The target is a bacterial Cro/Cl family transcriptional regulator: MKNKSDFKEFIGKHYGTQTRMAKELGITAATINGWIKRNPRGILKYAPEIVKDKNVTASQIVWEVMHHERYLQE

The starting design is a 93-residue minibinder: MDNSEDFYELFMLAKAIAYGDFSEEKAKKIYELIKKVDPEDAIIILEAIISDIKALMKEKNLSEENKELNKKKLEFFKKVLKETKEKLEKENQ

In silico complex, binder last:
Amino acid sequence: MKNKSDFKEFIGKHYGTQTRMAKELGITAATINGWIKRNPRGILKYAPEIVKDKNVTASQIVWEVMHHERYLQE
Amino acid sequence: MDNSEDFYELFMLAKAIAYGDFSEEKAKKIYELIKKVDPEDAIIILEAIISDIKALMKEKNLSEENKELNKKKLEFFKKVLKETKEKLEKENQ
Repeated sequence: MKNKSDFKEFIGKHYGTQTRMAKELGITAATINGWIKRNPRGILKYAPEIVKDKNVTASQIVWEVMHHERYLQE
Repeated sequence: MDNSEDFYELFMLAKAIAYGDFSEEKAKKIYELIKKVDPEDAIIILEAIISDIKALMKEKNLSEENKELNKKKLEFFKKVLKETKEKLEKENQ
């Protein structure tokens, strides 16, 4: 598949699993799956917490959201 | 909810300013786009770009011209962020 979104790989890189991410952010794995499958912008309100705890920038998070959103609209 | 094209255009223009040139024309276009993007999402974009500019200002061997340019960019985006936050707070009251 060409032009694959890196959103799941981004989550795996920084959290290992969706379950781990859910635990660290205080939300459910189902919420994260919803971001992956339907609405990646849901992660944006957690961007400050992610940036605080992980070696990423807010710009990198916005980039991943933007690309995944366009991928889902294919 | 805004469409993905306005969100994309705002982020890409803001990135282009942060890493490139800055002009009154680009400043006006930022204000046009910010009105079309969900204010909560726009705030996150603006904060992300301010962080990028602050990181660029820490680079060694910047010319005095580039240091001054980065300060102008930072002041501009901080002003837009403050205005956007004030609008959101007013609408939520």

The site is mostly helical. The target's Leu44, Val62, Trp63 and Met66 form a hydrophobic patch, with Arg41, Arg70 and Ser59 offering polar contacts nearby. The binder meets it with helix 1, bearing Phe7, Tyr8 and Phe11, and helix 3, bearing Asp41, Ile44, Ala48 and Asp52. All structures and outcomes here are computed, not measured. Each variant edits the binder and is compared with the reference, the best design so far.

Phe7Ala/Phe11Tyr is predicted to bind far worse than the starting design. In the reference, both helix 1 rings lie against the target's Val62 and Met66. Alanine removes one ring and tyrosine brings a hydroxyl to a nonpolar surface. Either could be costly, but the variant has no reliable pose to inspect.

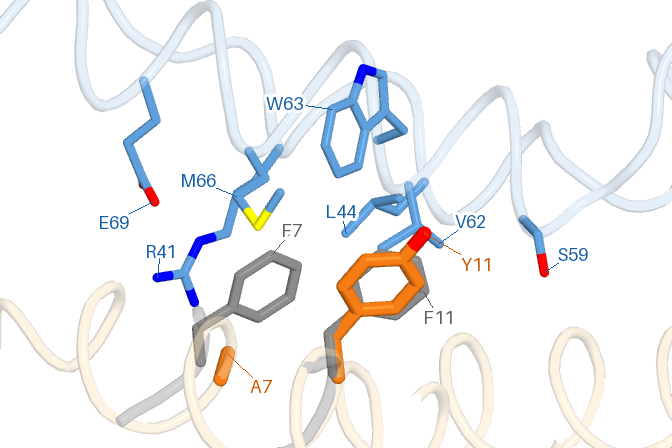
Phe7Ala/Phe11Tyr laid onto the reference pose near the target's Val62, Trp63 and Met66, with old side chains gray, new ones orange and target residues blue. Each close-up shows one of several predicted models, with close polar atoms joined by dashes; only those that persist from model to model count as bonds in the text.

With Phe11Glu/Lys15Arg, the modelled interaction gets much weaker, and the binder's placement is uncertain. Glutamate puts a charge where Phe11 covered the target's Val62, Trp63 and Met66. That seems more disruptive than exchanging positive residues at position 15, which only grazes the target's Ser59.

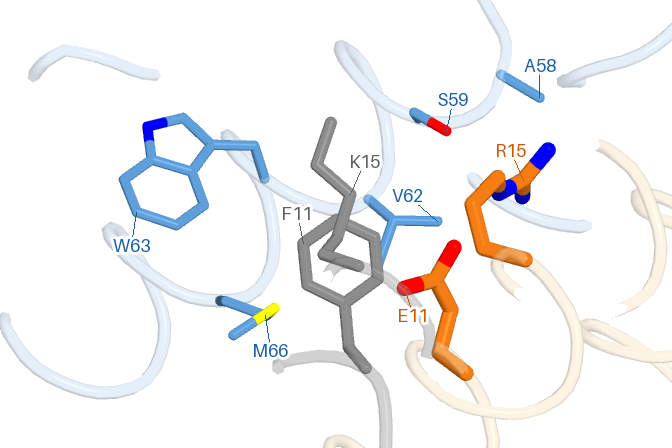
Phe11Glu/Lys15Arg near the target's Ser59, Val62, Trp63 and Met66.

Lys15Asp/Asp41Lys is a far poorer predicted binder. Both edits reverse a charge. The binder's Asp41 forms a salt bridge with the target's Arg41, so lysine plausibly turns attraction into repulsion, though no dependable pose confirms this.

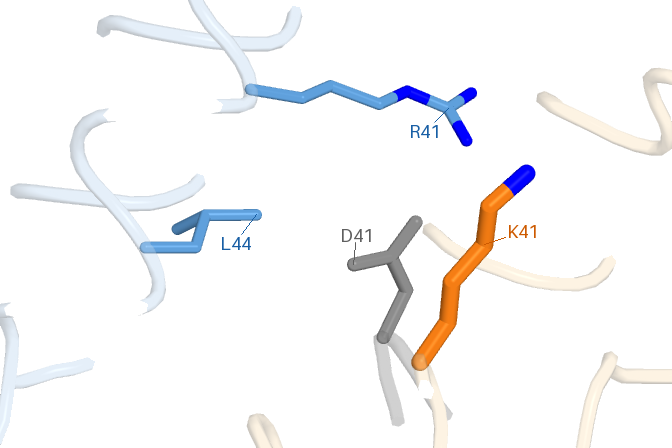
Asp41Lys beside the target's Arg41 and Leu44.

Asp41Glu/Ala48Glu is predicted to destabilize the complex severely, leaving no settled pose. The first edit keeps the charge facing the target's Arg41 but lengthens its reach. The second puts a long, charged side chain where a methyl group sat against the target's Ala58 and Ser59, probably a tight space.

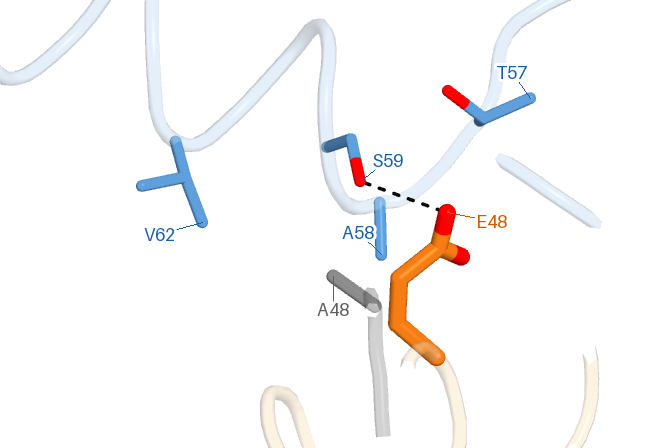
Ala48Glu among the target's Thr57, Ala58, Ser59 and Val62.

Asp2Leu/Asp52Trp is predicted to diminish binding sharply. The binder's Asp2, in the opening loop, pairs with the target's Arg41, while Asp52 hydrogen-bonds to the target's Ser59. Neither hydrophobic replacement can accept those bonds, and the model finds no convincing arrangement.

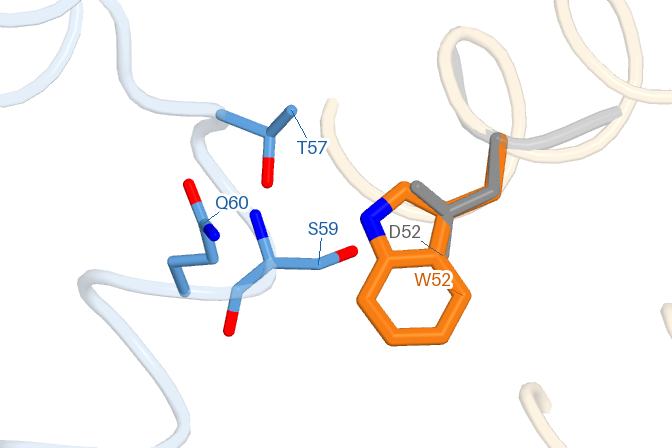
Asp52Trp laid onto the reference pose by the target's Thr57, Ser59 and Gln60.

Asp21Asn/Asp41Glu is predicted to bind worse, and its pose is unreliable. The binder's Asp21 lies in a loop without consistent target contact, so suspicion falls on the glutamate. A salt bridge depends on geometry as well as charge, and an extra methylene may misalign the one to the target's Arg41.

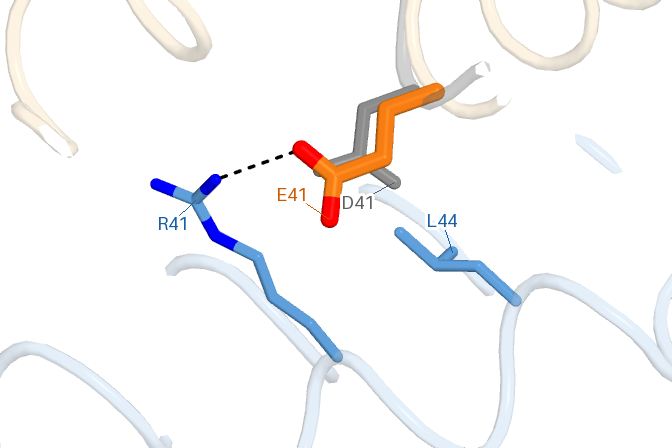
Asp41Glu beside the target's Arg41 and Leu44.

Phe11Ile/Ser51Met is a far better predicted binder and becomes the reference. Ile11 keeps the ring's contacts with the target's Val62 and Trp63 but leaves Met66. On helix 3, where Ser51 had no regular partner, methionine reaches the target's Pro48 and Ala58.

The pose also shifts. The binder's Tyr8 now meets the target's Trp63 and hydrogen-bonds to His67, and the binder's Lys15 rests against the target's Ser59. The binder's Asp2 loses its salt bridge, and its Ser4 lets go of the target's Glu69 and Gln73. A smaller central side chain and a new hydrophobic contact at the edge may together seat the helices better, but their contributions cannot be separated.

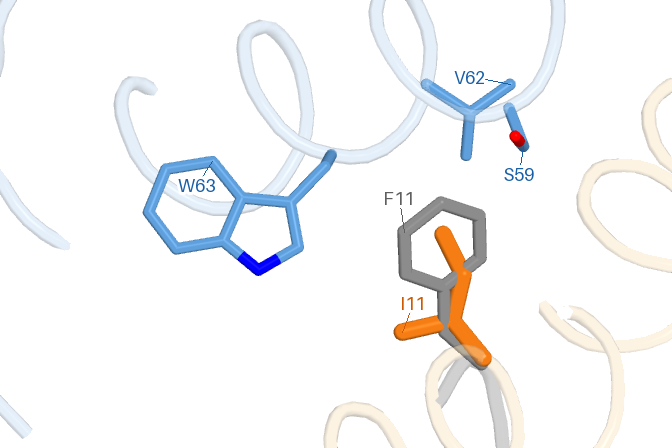
Phe11Ile near the target's Ser59, Val62 and Trp63, with the old binder laid onto the new pose.

Asp41Glu/Ile49Val makes the modelled interaction much weaker than in this new reference, with no trustworthy pose. The binder's Ile49 only brushes the target's Ser59, whereas Asp41 pairs with the target's Arg41 and now touches Met66. Every variant with Glu41 has lost ground, suggesting that the shorter acid fits better.

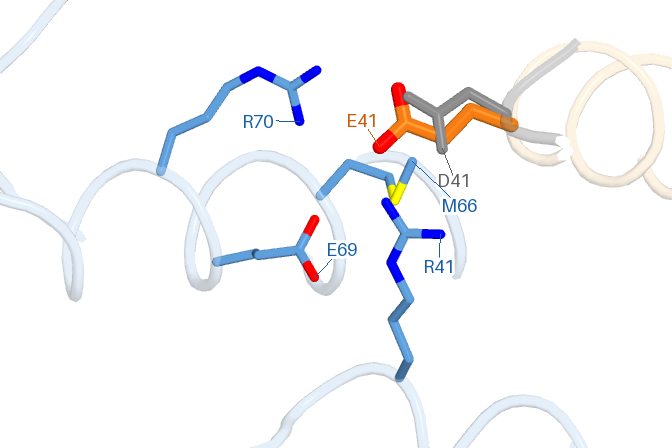
Asp41Glu laid onto the reference pose among the target's Arg41, Met66, Glu69 and Arg70.

Asp41Phe/Asp52Gln is predicted to bind far worse. Phe41 spreads across the target's Arg41, Leu44, Val62, Val65 and Met66 but cannot form a salt bridge. Gln52 loses the hydrogen bonds that aspartate made to the target's Ser59 side chain and the backbone of Ala58 and Ser59. The pose moves, and the binder's Tyr8 loses its bond to the target's His67. Added hydrophobic contact apparently cannot repay these losses, even with the binder's Asp38 taking over the salt bridge.

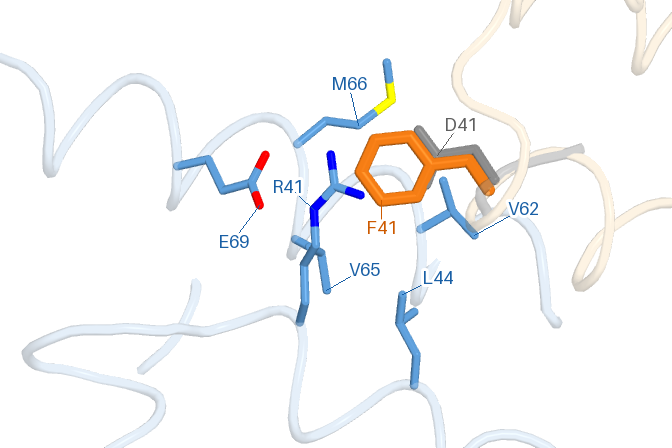
Asp41Phe among the target's Arg41, Leu44, Val62, Val65 and Met66, with the old binder laid onto the new pose.

Ile11Phe/Asn92Lys is a poorer predicted binder. The restored ring adds the target's Ser59 and Met66 to isoleucine's contacts, but the binder's Tyr8 no longer hydrogen-bonds to the target's His67. Position 92, on helix 4, has no steady contact either way, so the ring is the likelier cause. Touching more residues need not mean fitting better.

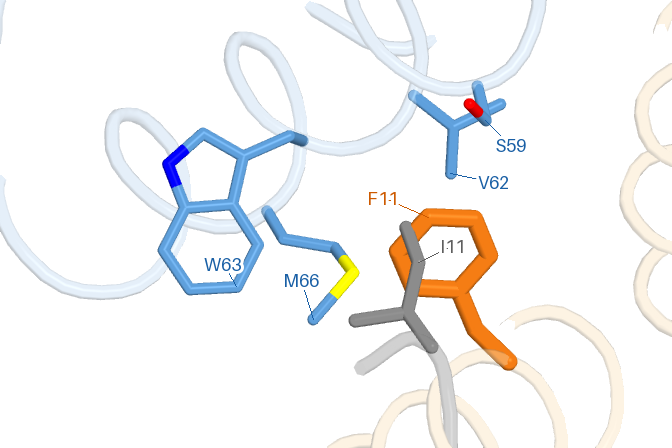
Ile11Phe against the target's Ser59, Val62, Trp63 and Met66.

Ser4Trp/Ile45Trp is predicted to destabilize the complex greatly. Both original residues barely reached the target. Trp4 now lies against the target's Trp63, Met66, His67 and Arg70, and Trp45 against Val62. Meanwhile the binder's Tyr8, Ile11 and Lys15 lose their contacts with the target's His67, Val62 and Ser59, respectively, as though the bulky rings prop helix 1 away.

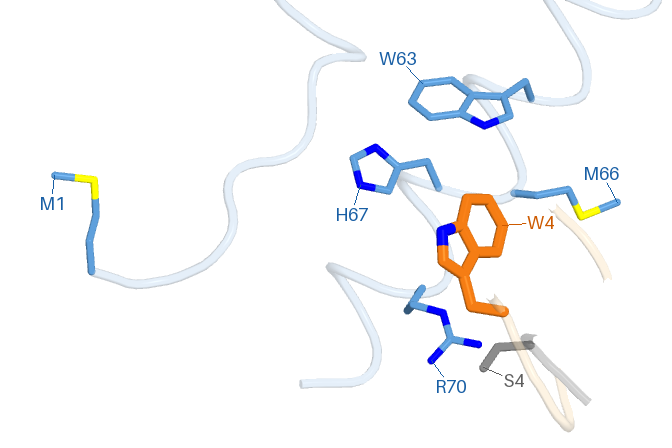
Ser4Trp beside the target's Trp63, Met66, His67 and Arg70.

Glu5Ile/Ala48Leu is predicted to diminish binding heavily and yields no credible pose. The binder's Glu5 has no steady partner in the reference, but Ala48 nestles against the target's Ala58 and Val62. Leucine suits that nonpolar setting chemically, so its size is the probable obstacle.

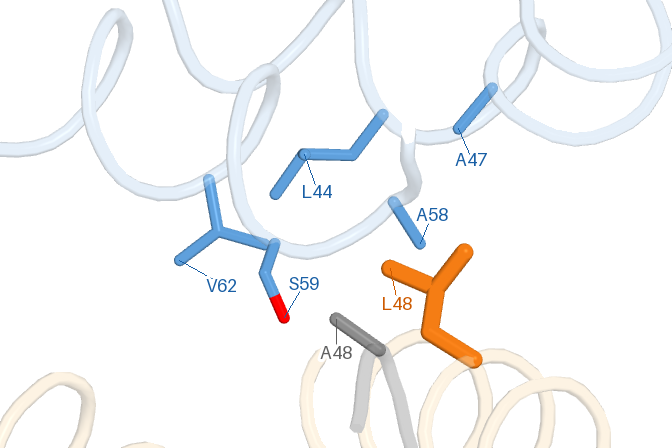
Ala48Leu among the target's Leu44, Ala58, Ser59 and Val62.

With Phe7Tyr/Asp52Pro, the modelled interaction gets far weaker and the pose becomes uncertain. Tyrosine preserves the ring that lies against the target's Met66 and Arg70. Proline is more drastic: it removes the carboxylate bonded to the target's Ala58 and Ser59 and may distort helix 3.

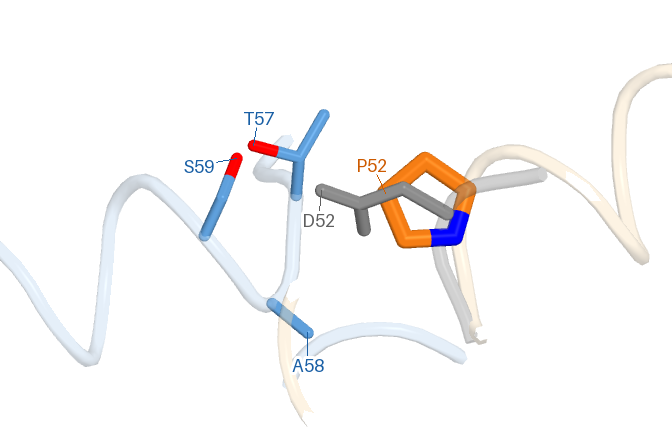
Asp52Pro laid onto the reference pose by the target's Thr57, Ala58 and Ser59.

Phe7His/Ala48Val is a much poorer predicted binder, with no clear placement. Histidine offers the target's Met66 and Arg70 a smaller, more polar ring. Valine, which favors helices less than alanine does, may crowd the target's Ala58 and Val62, consistent with the other enlargements at position 48.

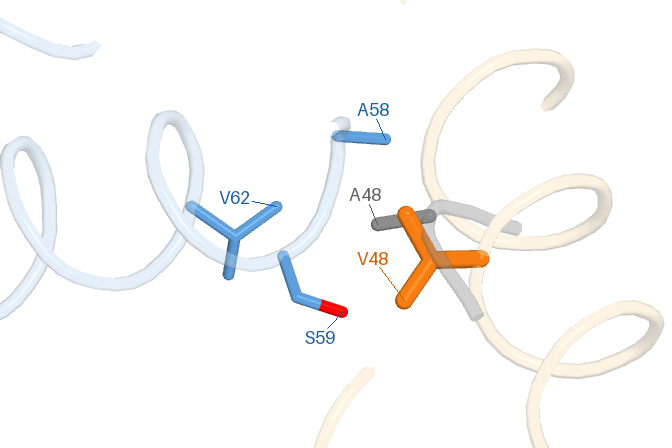
Ala48Val against the target's Ala58, Ser59 and Val62.

Tyr8Ile/Ile44Tyr is predicted to bind much worse. Isoleucine cannot reproduce Tyr8's hydrogen bond or its flat contact with the target's Trp63, His67 and Arg70. Tyrosine may also be too large where the binder's Ile44 meets the target's Arg41, Leu44 and Val62. Without a reliable pose, both explanations remain open.

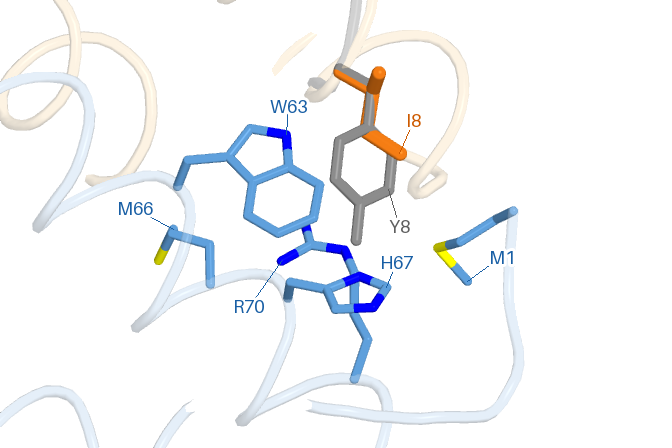
Tyr8Ile laid onto the reference pose near the target's Trp63, His67 and Arg70.

Met51Leu/Asp52Asn is predicted to destabilize the complex strongly, and no firm pose emerges. Both edits look conservative. However, branched leucine may not reach the target's Pro48 and Ala58 as methionine does, and asparagine trades a charged acceptor for a neutral amide beside the target's Ala58 and Ser59.

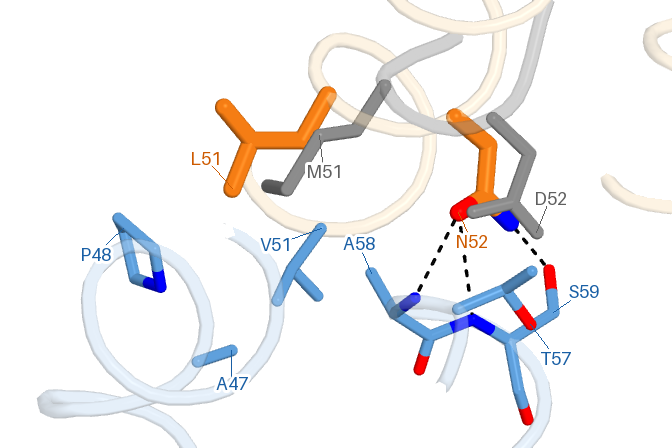
Met51Leu/Asp52Asn near the target's Pro48, Thr57, Ala58 and Ser59.

Phe7Tyr/Lys15Arg is predicted to boost binding and is carried forward. Tyr7 retains the ring contacts with the target's Met66 and Arg70 and adds a hydrogen bond to the Met66 backbone. Where lysine simply rested against the target's Ser59, Arg15 also hydrogen-bonds to it and to Thr57. The binder's Ile45 and Ala48 gain contact with the target's Met66 and Ser59, respectively, while Ile11 loses the target's Val62. Each edit appeared earlier in a losing variant, which suggests that its partner, Asp52Pro or Phe11Glu, caused that loss.

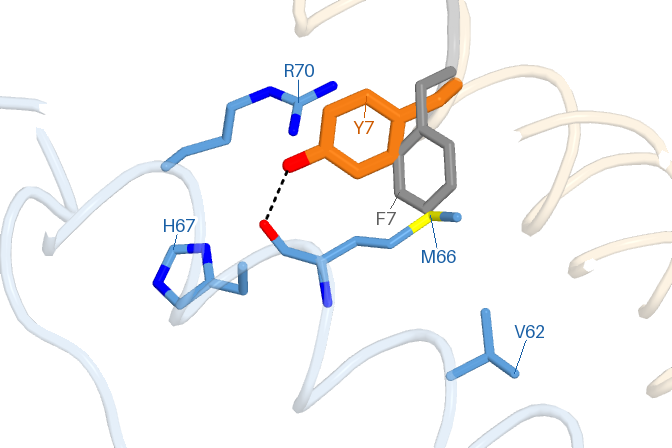
Phe7Tyr beside the target's Val62, Met66, His67 and Arg70.

This variant is the best overall. It carries Phe7Tyr/Phe11Ile/Lys15Arg/Ser51Met, has a confidently modelled interface and is predicted to bind far better than the starting design: MDNSEDYYELIMLARAIAYGDFSEEKAKKIYELIKKVDPEDAIIILEAIIMDIKALMKEKNLSEENKELNKKKLEFFKKVLKETKEKLEKENQ

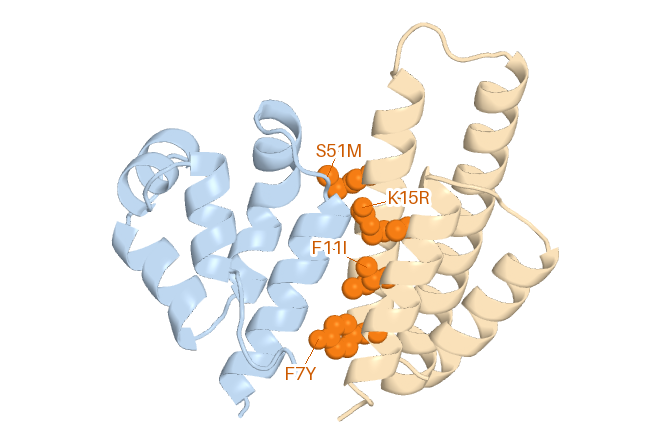
The final complex, with the target pale blue, the binder pale orange and the side chains that differ from the start as orange spheres.

For this target, the predictions favor a closely fitted hydrophobic center bordered by well-placed polar groups. On binder helix 1, that means tyrosine at 7 against the target's Met66 and Arg70, tyrosine at 8 and compact isoleucine at 11 against Trp63, and arginine at 15 to reach Thr57 and Ser59. On helix 3, it means isoleucine at 44 over the target's Leu44, Val62 and Met66, small alanine at 48, and flexible methionine at 51 against Pro48 and Ala58. Short acids complete the interface: the binder's Asp41 pairs with the target's Arg41 and Arg70, and its Asp52 bonds to Ala58 and Ser59.

The predictions argue against replacing either aspartate, enlarging position 48, putting a charge at 11 or adding bulky rings merely to gain contact. Because the edits came in pairs, each of these preferences is an inference.